The target is a flavin reductase family protein from Emcibacteraceae.

Target sequence: MMEKALAGAMRRYASSVSVVSCRDRDGNCYAVTATAVSSVSFDPPSMLVCLNRKTALADVLVKVEEFAINFLNSNQVAVSNDCAGGRKAGERVEAENWNMEGDGTPTLKGAQAVILCRRTENHTYGSHEIFIGDVVDVEIEEKVDPLIYLNGQYGTFSPFPAAE

Starting binder: SAYDKLSKKDKKKYKKSKKERKRIRKALKKKGIDLDELNDFGFDVEFNQYDDDTAYSMFKEYGVTKEDIKWIKEFIDDVGPELALELVLEN

Predicted complex (target, then binder):
């Protein structure tokens, strides 16, 4: 009963779509689509993500400290689908869509924003792991055109018309 | 467990849906979806980003019926995408 009530409430909650990315100690790259993303504080600048513990990325990020939060552009639905299970974990991060050379954290080309974080805390709650990270670098795209998730669907943001 | 979180009404619906759940689970696998990595978000959008006719056209070759599409969308709405995913993936 409570689960159904919460699910109904969440159908009404609009979210920006992100992909969380990281690299493990063996050099393997991971990416998982997430909407449970929030800023935490500006003292210090910090971010929070909640990831389903079933994903390989959640297991990796408990062990490694660096991750990126990639805010998706409205034209990146395919990346979102791939990283939500549409593509196998080891095949999601690839050179066409990702900056993945070297030993750093892979980052998404064409993203609305890329926020590089160092994990400072993690906490298991229920089916999810909560990660908090301090922001160490930020890249942003000039045009604000985010991919939105609402009521089970992808969409875009359309602001109200300018004052009439 | 996911089953134990269901209302009495939803437990009855769940028990009656074994064929639908099996068809959906097998279709996701045949379509190339990574079931081990599929999260609640991915499960939700897999069906809901399209209208019923379009979703059906994408799944019919894997044995999914038009009624299965209606059923899965309603089930996701009824119990939420996380519980729905867990229950559909159970054998």
């Amino acid at each position: 009963m409570m689960e159904k009530a919460l699910a109904g409430a969440m159908r009404r909650y609009a979210s920006s779509v992100s992909v969380v990315s990281c690299r493990d100690r063996d050099g393997n790259c991971y990416a998982v689509t997430a909407t449970a993303v929030s800023s935490v504080s500006f003292d210090p600048p910090s971010m929070l993500v909640c990831l389903n513990r079933k994903t390989a990325l959640a297991d990796v990020l408990v062990k490694v400290e660096e991750f990126a939060i990639n805010f998706l552009n409205s034209n990146q639905v395919a990346v979102s689908n791939d990283c939500a299970g549409g593509r196998k974990a080891g095949e999601r991060v690839e050179a066409e869509n990702w900056n993945m050379e070297g030993d750093g954290t892979p980052t998404l080309k064409g993203a609305q924003a890329v926020i590089l974080c160092r994990r400072t805390e993690n906490h298991t709650y229920g089916s999810h792991e909560i990660f908090i990270g301090d922001v160490v670098d930020v890249e942003i795209e000039e045009k604000v055109d985010p991919l939105i998730y609402l009521n089970g669907q992808y969409g875009t943001f359309s602001p109200f018309p300018a004052a009439e | 467990s996911a089953y134990d979180k269901l209302s009495k009404k939803d437990k009855k619906k769940y028990k009656k849906s074994k064929k639908e759940r099996k068809r959906i689970r097998k279709a996701l696998k045949k379509k190339g979806i990574d079931l081990d990595e599929l999260n609640d978000f991915g499960f939700d959008v897999e069906f809901n980003q399209y209208d019923d006719d379009t979703a059906y056209s994408m799944f019919k070759e894997y044995g999914v019926t038009k009624e299965d599409i209606k059923w899965i969308k309603e089930f996701i709405d009824d119990v939420g995408p996380e519980l729905a995913l867990e229950l559909v993936l159970e054998n």

All structures and binding changes here are computed predictions, not measurements.

In round 1, the binder's E37D/D40E/D77N variant is predicted to bind more tightly than the start and becomes the template. The longer E40 hydrogen-bonds to target N52 and H128, where D40 had no steady partner. D37 keeps the loop's contacts with target T55, A56, A89 and R92, and binder D34 gains a salt bridge to R92. N77 trades a salt bridge with target R11 for a hydrogen bond. The extra reach of E40 plausibly helps, though no replacement is tested alone.

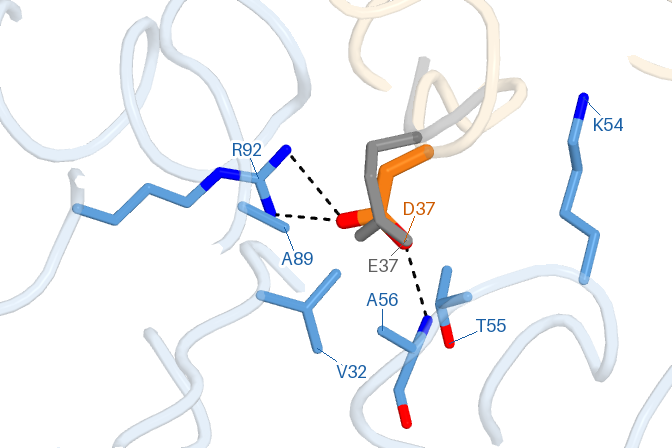
E37D near target T55, A56, A89 and R92, with the old side chain gray, the new one orange and target residues blue. In every panel, a dashed line is a polar contact in that particular model; only those that persist from model to model count as bonds in the text.

With D34G/L38G/L83R in round 2, the predicted verdict is a large impairment. G34 loses D34's hold on target G85, K88, A89 and R92, and the backbone bond at binder position 38 moves from target K54 to N52. Binder D37 also sheds contacts, suggesting that the glycines loosen the loop. R83's new salt bridge to target E3 evidently does not compensate.

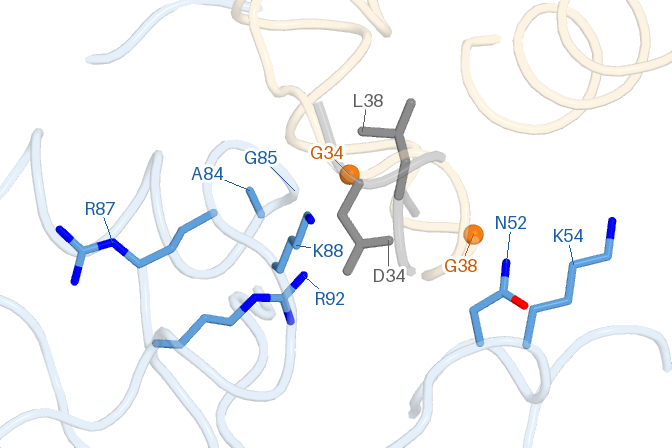
D34G and L38G near target N52, K54, G85, K88 and R92.

If E82K/L83I/L85F goes into the template in round 3, binding is expected to weaken sharply. In helix 6, E82's hydrogen bond to target S127 gives way to a lysine that only grazes target H128. I83 still rests against target E3, and F85 leans more fully on target K54. The lost bond and reversed charge are plausible causes.

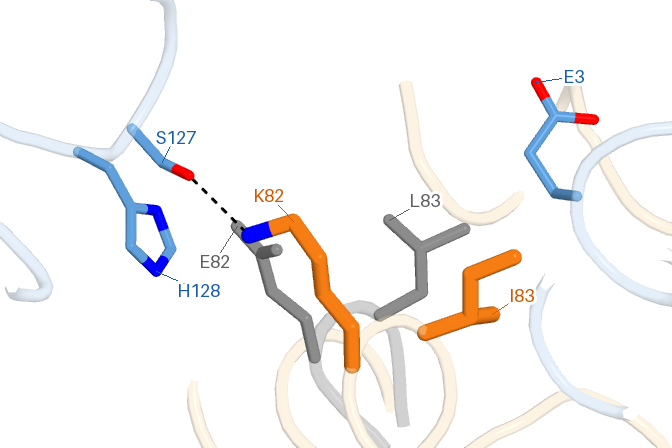
E82K and L83I near target E3, S127 and H128.

Round 4 brings I33T/Q49L/V79M, and the modelled outcome is a steep decline. L49 lies against target Y154 as Q49 did, though without a hydrogen-bonding amide. Binder positions 33 and 79 are marginal to the interface before and after, so the contacts do not explain a drop this large.

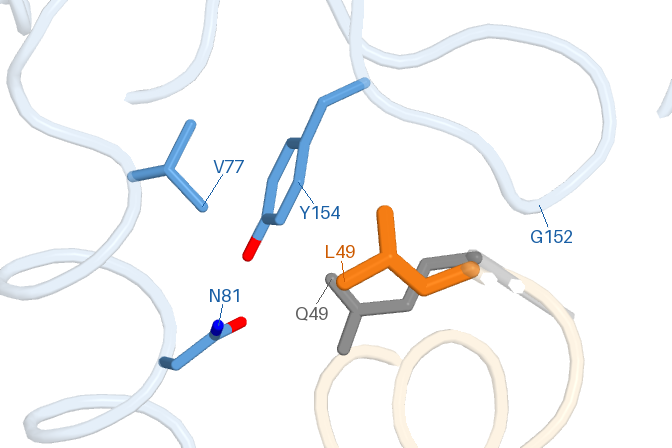
Q49L near target N81, G152 and Y154.

Round 5's D37L/V79I/E82N variant is predicted to bind far less tightly than the template, and it cannot be placed reliably on the target. Leucine cannot reproduce D37's salt bridge to target R92 or its hydrogen bond to the target A56 backbone, which may matter most. N82 also removes the charge from target S127's partner, while V79 had little contact to lose.

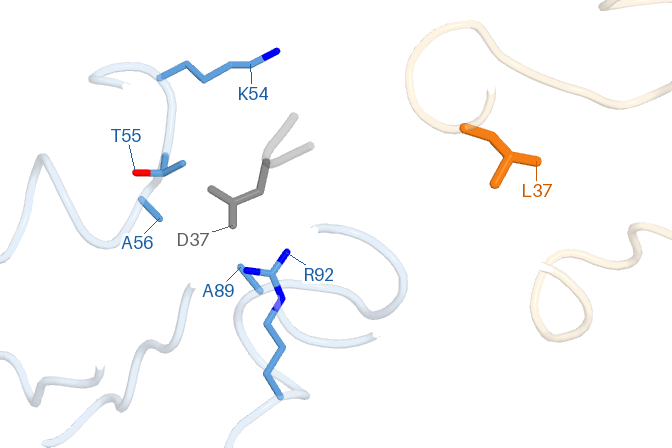
D37L laid onto the earlier pose, near target T55, A56, A89 and R92.

For G42A/I76Y/L83M in round 6, the computed verdict is much weaker binding. Y76 gains a hydrogen bond to target R11, while A42 and M83 keep their predecessors' contacts with target A84 and E3, respectively. Elsewhere, binder L38, V45 and N48 let go of target K54, Y149 and G152, in that order. The added bulk may nudge helix 3 and the preceding loop out of place.

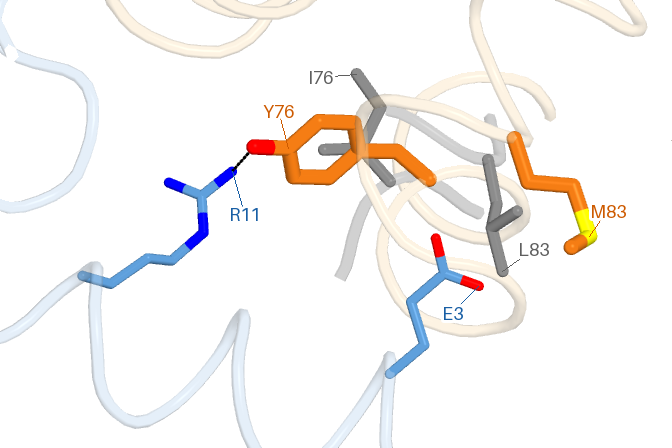
L83M and I76Y near target E3 and R11.

Introducing Q49L/I76K/D78R in round 7 is expected to weaken binding greatly, and the binder's placement becomes uncertain. In the template, I76 sits near target R11 and D78 pairs with target K4, so positive charges at both could be repelled. Q49L, at the contact with target Y154, again has no separate test.

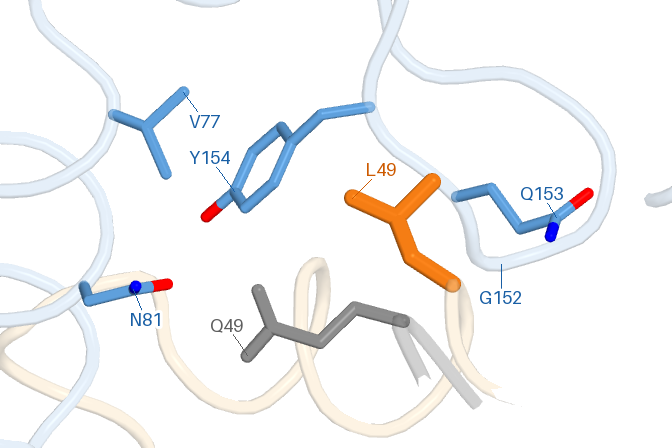
Q49L laid onto the earlier pose, near target N81, G152 and Y154.

The change in round 8 is V45I/Q49I/P81V, and predicted binding falls a long way. Both isoleucines keep the contacts with the target's tyrosines, while I45 adds target N81 and I49 bonds backbone to backbone with target G152. However, binder V81 loses proline's light touch on target A7, and binder N77 releases target R11. That proline may help position the start of helix 6.

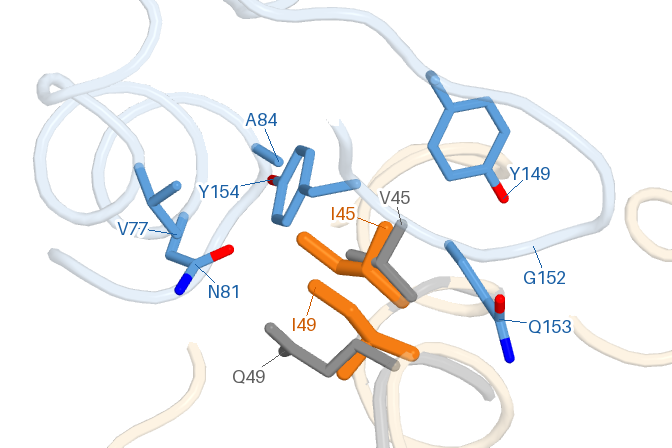
V45I and Q49I near target N81, Y149, G152 and Y154.

In round 9, D37F/G42M/N48T is modelled as binding far more weakly than the template, with no dependable bound arrangement. As in round 5, a hydrophobic residue displaces the acid that pairs with target R92. Methionine may also crowd target A84, which G42 just brushes, and T48 alters the contact with target G152.

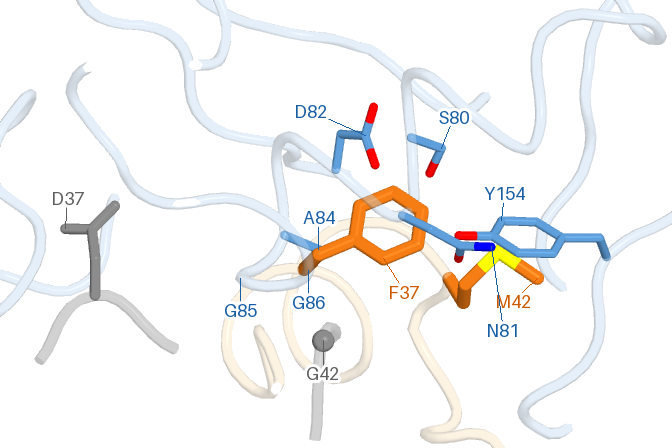
D37F and G42M laid onto the earlier pose, near target N81, A84, G85 and Y154.

With Q49F/N77Q/V79N in round 10, the prediction is a severe impairment. None of the new side chains holds a steady contact, so Q49's contact with target Y154 and N77's bond to target R11 disappear. Binder D34 also loses its salt bridge to target R92, suggesting a disturbance well beyond the replaced positions.

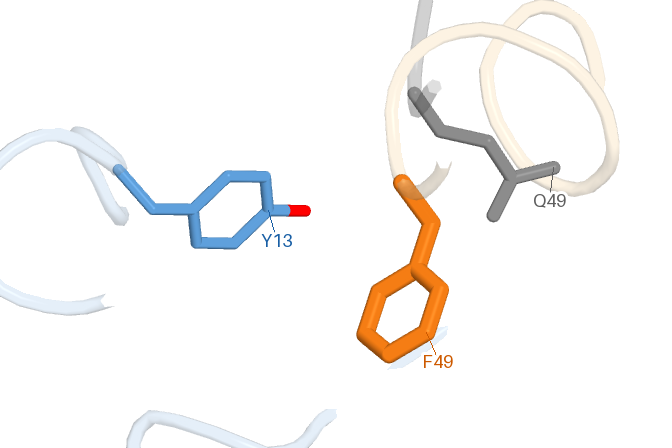
Q49F near target Y13, with the old binder laid onto the new pose.

If G32E/E40Q/D78L is introduced in round 11, computed binding weakens greatly. Q40 still touches target N52 but lacks E40's hydrogen bonds to it and to target H128. L78 gives up the salt bridge to target K4. E32 gains contact with target K88, but removing acids with established partners probably costs more.

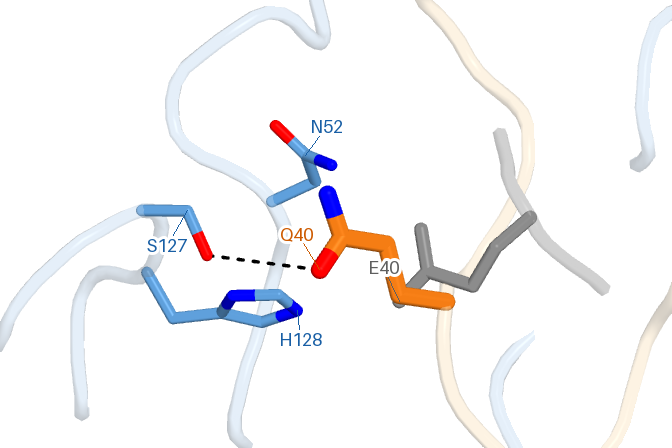
E40Q near target N52, S127 and H128.

Round 12 tries F41Y/G42D/V45T, and the predicted result is a major decline. These replacements make helix 3 more polar where F41 and V45 lie against target Y149 and Y154. Y41 hydrogen-bonds to target T35, D42 bonds to target N81 and Y154, and T45 stays by the tyrosines. But the binder shifts, and its D34 loses target G85, K88 and A89. The new bonds seem to come at the expense of the loop's fit.

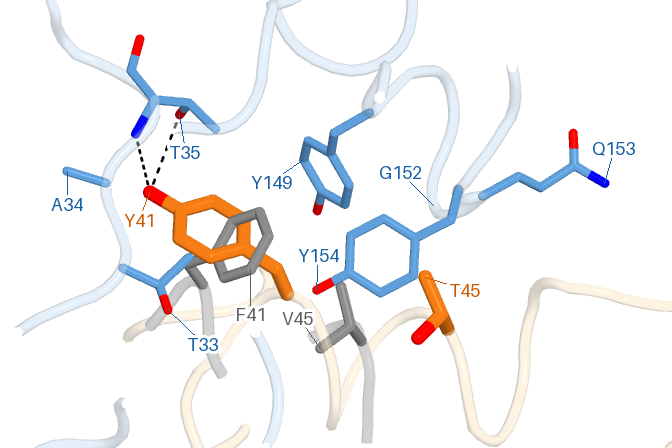
F41Y and V45T near target T33, T35, Y149 and Y154.

The L35V/N77V/E82P variant of round 13 is expected to bind much less tightly than the template, and its position on the target is unresolved. Valine cannot make N77's side-chain bond to target R11, nor proline E82's to target S127, which may explain the result. L35 had only skimmed target K54.

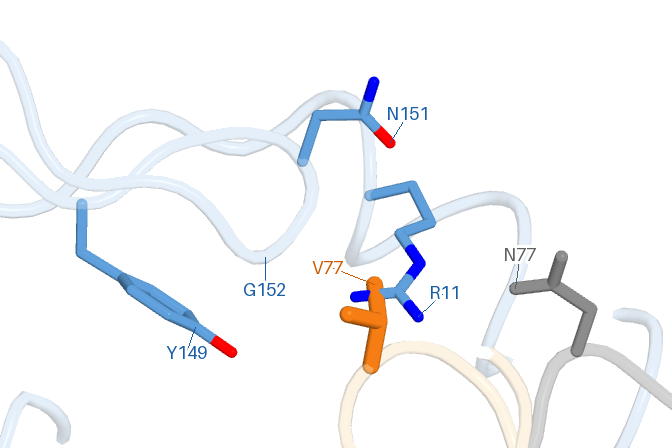
N77V laid onto the earlier pose, near target R11, Y149 and G152.

For K5P/L38F/L89Y in round 14, the modelled verdict is a large loss of binding. F38 keeps the backbone bond to target K54 and adds contact with target G85. P5 settles against target E3 as binder L83 leaves it, and Y89 loses a faint contact with K54. These modest changes do not account for the result.

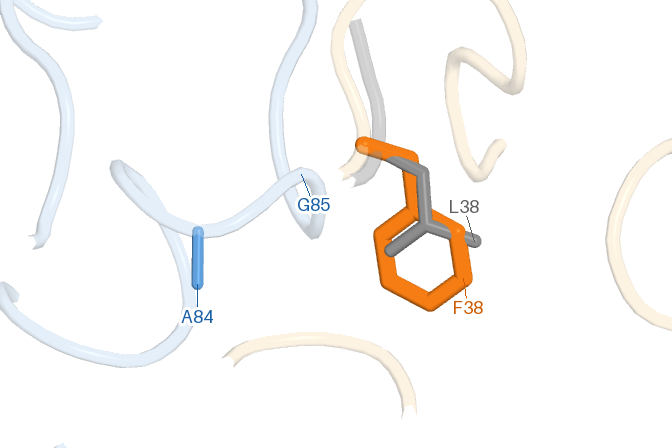
L38F near target A84 and G85.

Putting L38A/I76L/G80Y into the template in round 15 is predicted to weaken binding drastically, and no trustworthy complex emerges. L38 bonds to target K54 through its backbone, which alanine could also do, while I76 and G80 only graze target R11 and A7. The contacts therefore explain little, though replacing the loop glycine could strain the binder's fold.

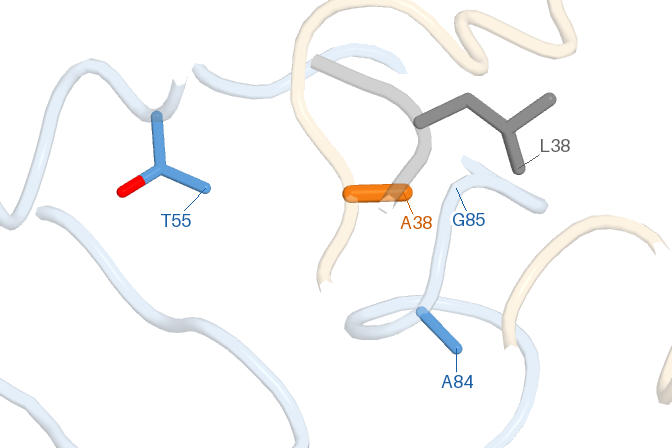
L38A laid onto the earlier pose, near target T55, A84 and G85.

Round 16 makes the change K29E/E46L/N48F, and predicted binding improves, so this becomes the template. F48 keeps N48's contact with target G152 and also lies against target R11, whose flat, charged group suits an aromatic ring. Binder F41 loses target A84, and binder L83 loses target E3. Positions 29 and 46 have no steady target contact before or after, making F48 the likeliest contributor, although indirect effects remain possible.

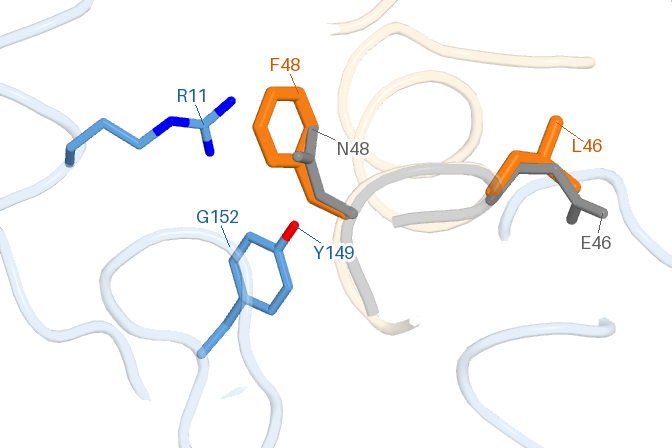
N48F and E46L near target R11, Y149 and G152.

The best design overall carries E37D/D40E/D77N from round 1 and K29E/E46L/N48F from round 16. It has a confidently modelled interface and is predicted to bind far better than the start.

Final binder: SAYDKLSKKDKKKYKKSKKERKRIRKALEKKGIDLDDLNEFGFDVLFFQYDDDTAYSMFKEYGVTKEDIKWIKEFINDVGPELALELVLEN

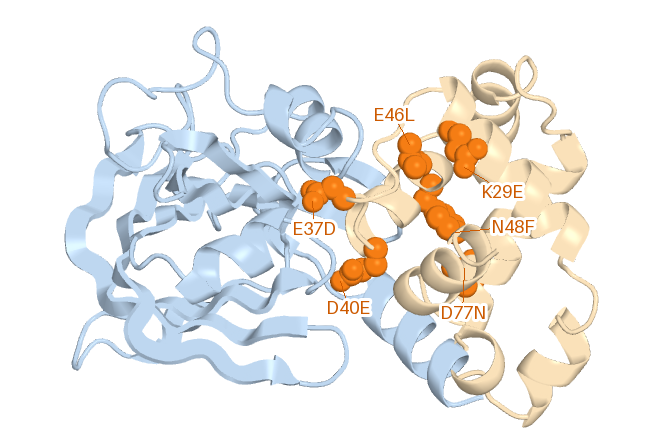
The final complex, with the target pale blue, the binder pale orange and side chains that differ from the start as orange spheres.

For this target, the predictions favor a hydrophobic face on binder helix 3, flanked by acidic and polar side chains. F41 lies against target V17, T33, T35, Y149 and Y154, V45 shares those tyrosines, and aromatic F48 covers target R11 and G152. Binder Q49 rests on target Y154 and, in the final design, hydrogen-bonds to target N81 and G152.

Around that face, they favor binder aspartates at 34 and 37 for target R92, at 44 for R11 and Y149, and at 78 for K4. Glutamate suits binder position 40, reaching target N52 and H128, and position 82, reaching S127. Binder N77 supplies a neutral hydrogen bond to target R11.

Since every round combines replacements, the cautions are inferences. The predictions argue against removing those acids, putting positive charge near target K4 and R11, making binder positions 41 and 45 polar, enlarging binder G42, or swapping Q49 for a hydrophobic residue. They also favor preserving the shape of the binder loop from 34 to 39, whose backbone hydrogen-bonds to target K54 and G85.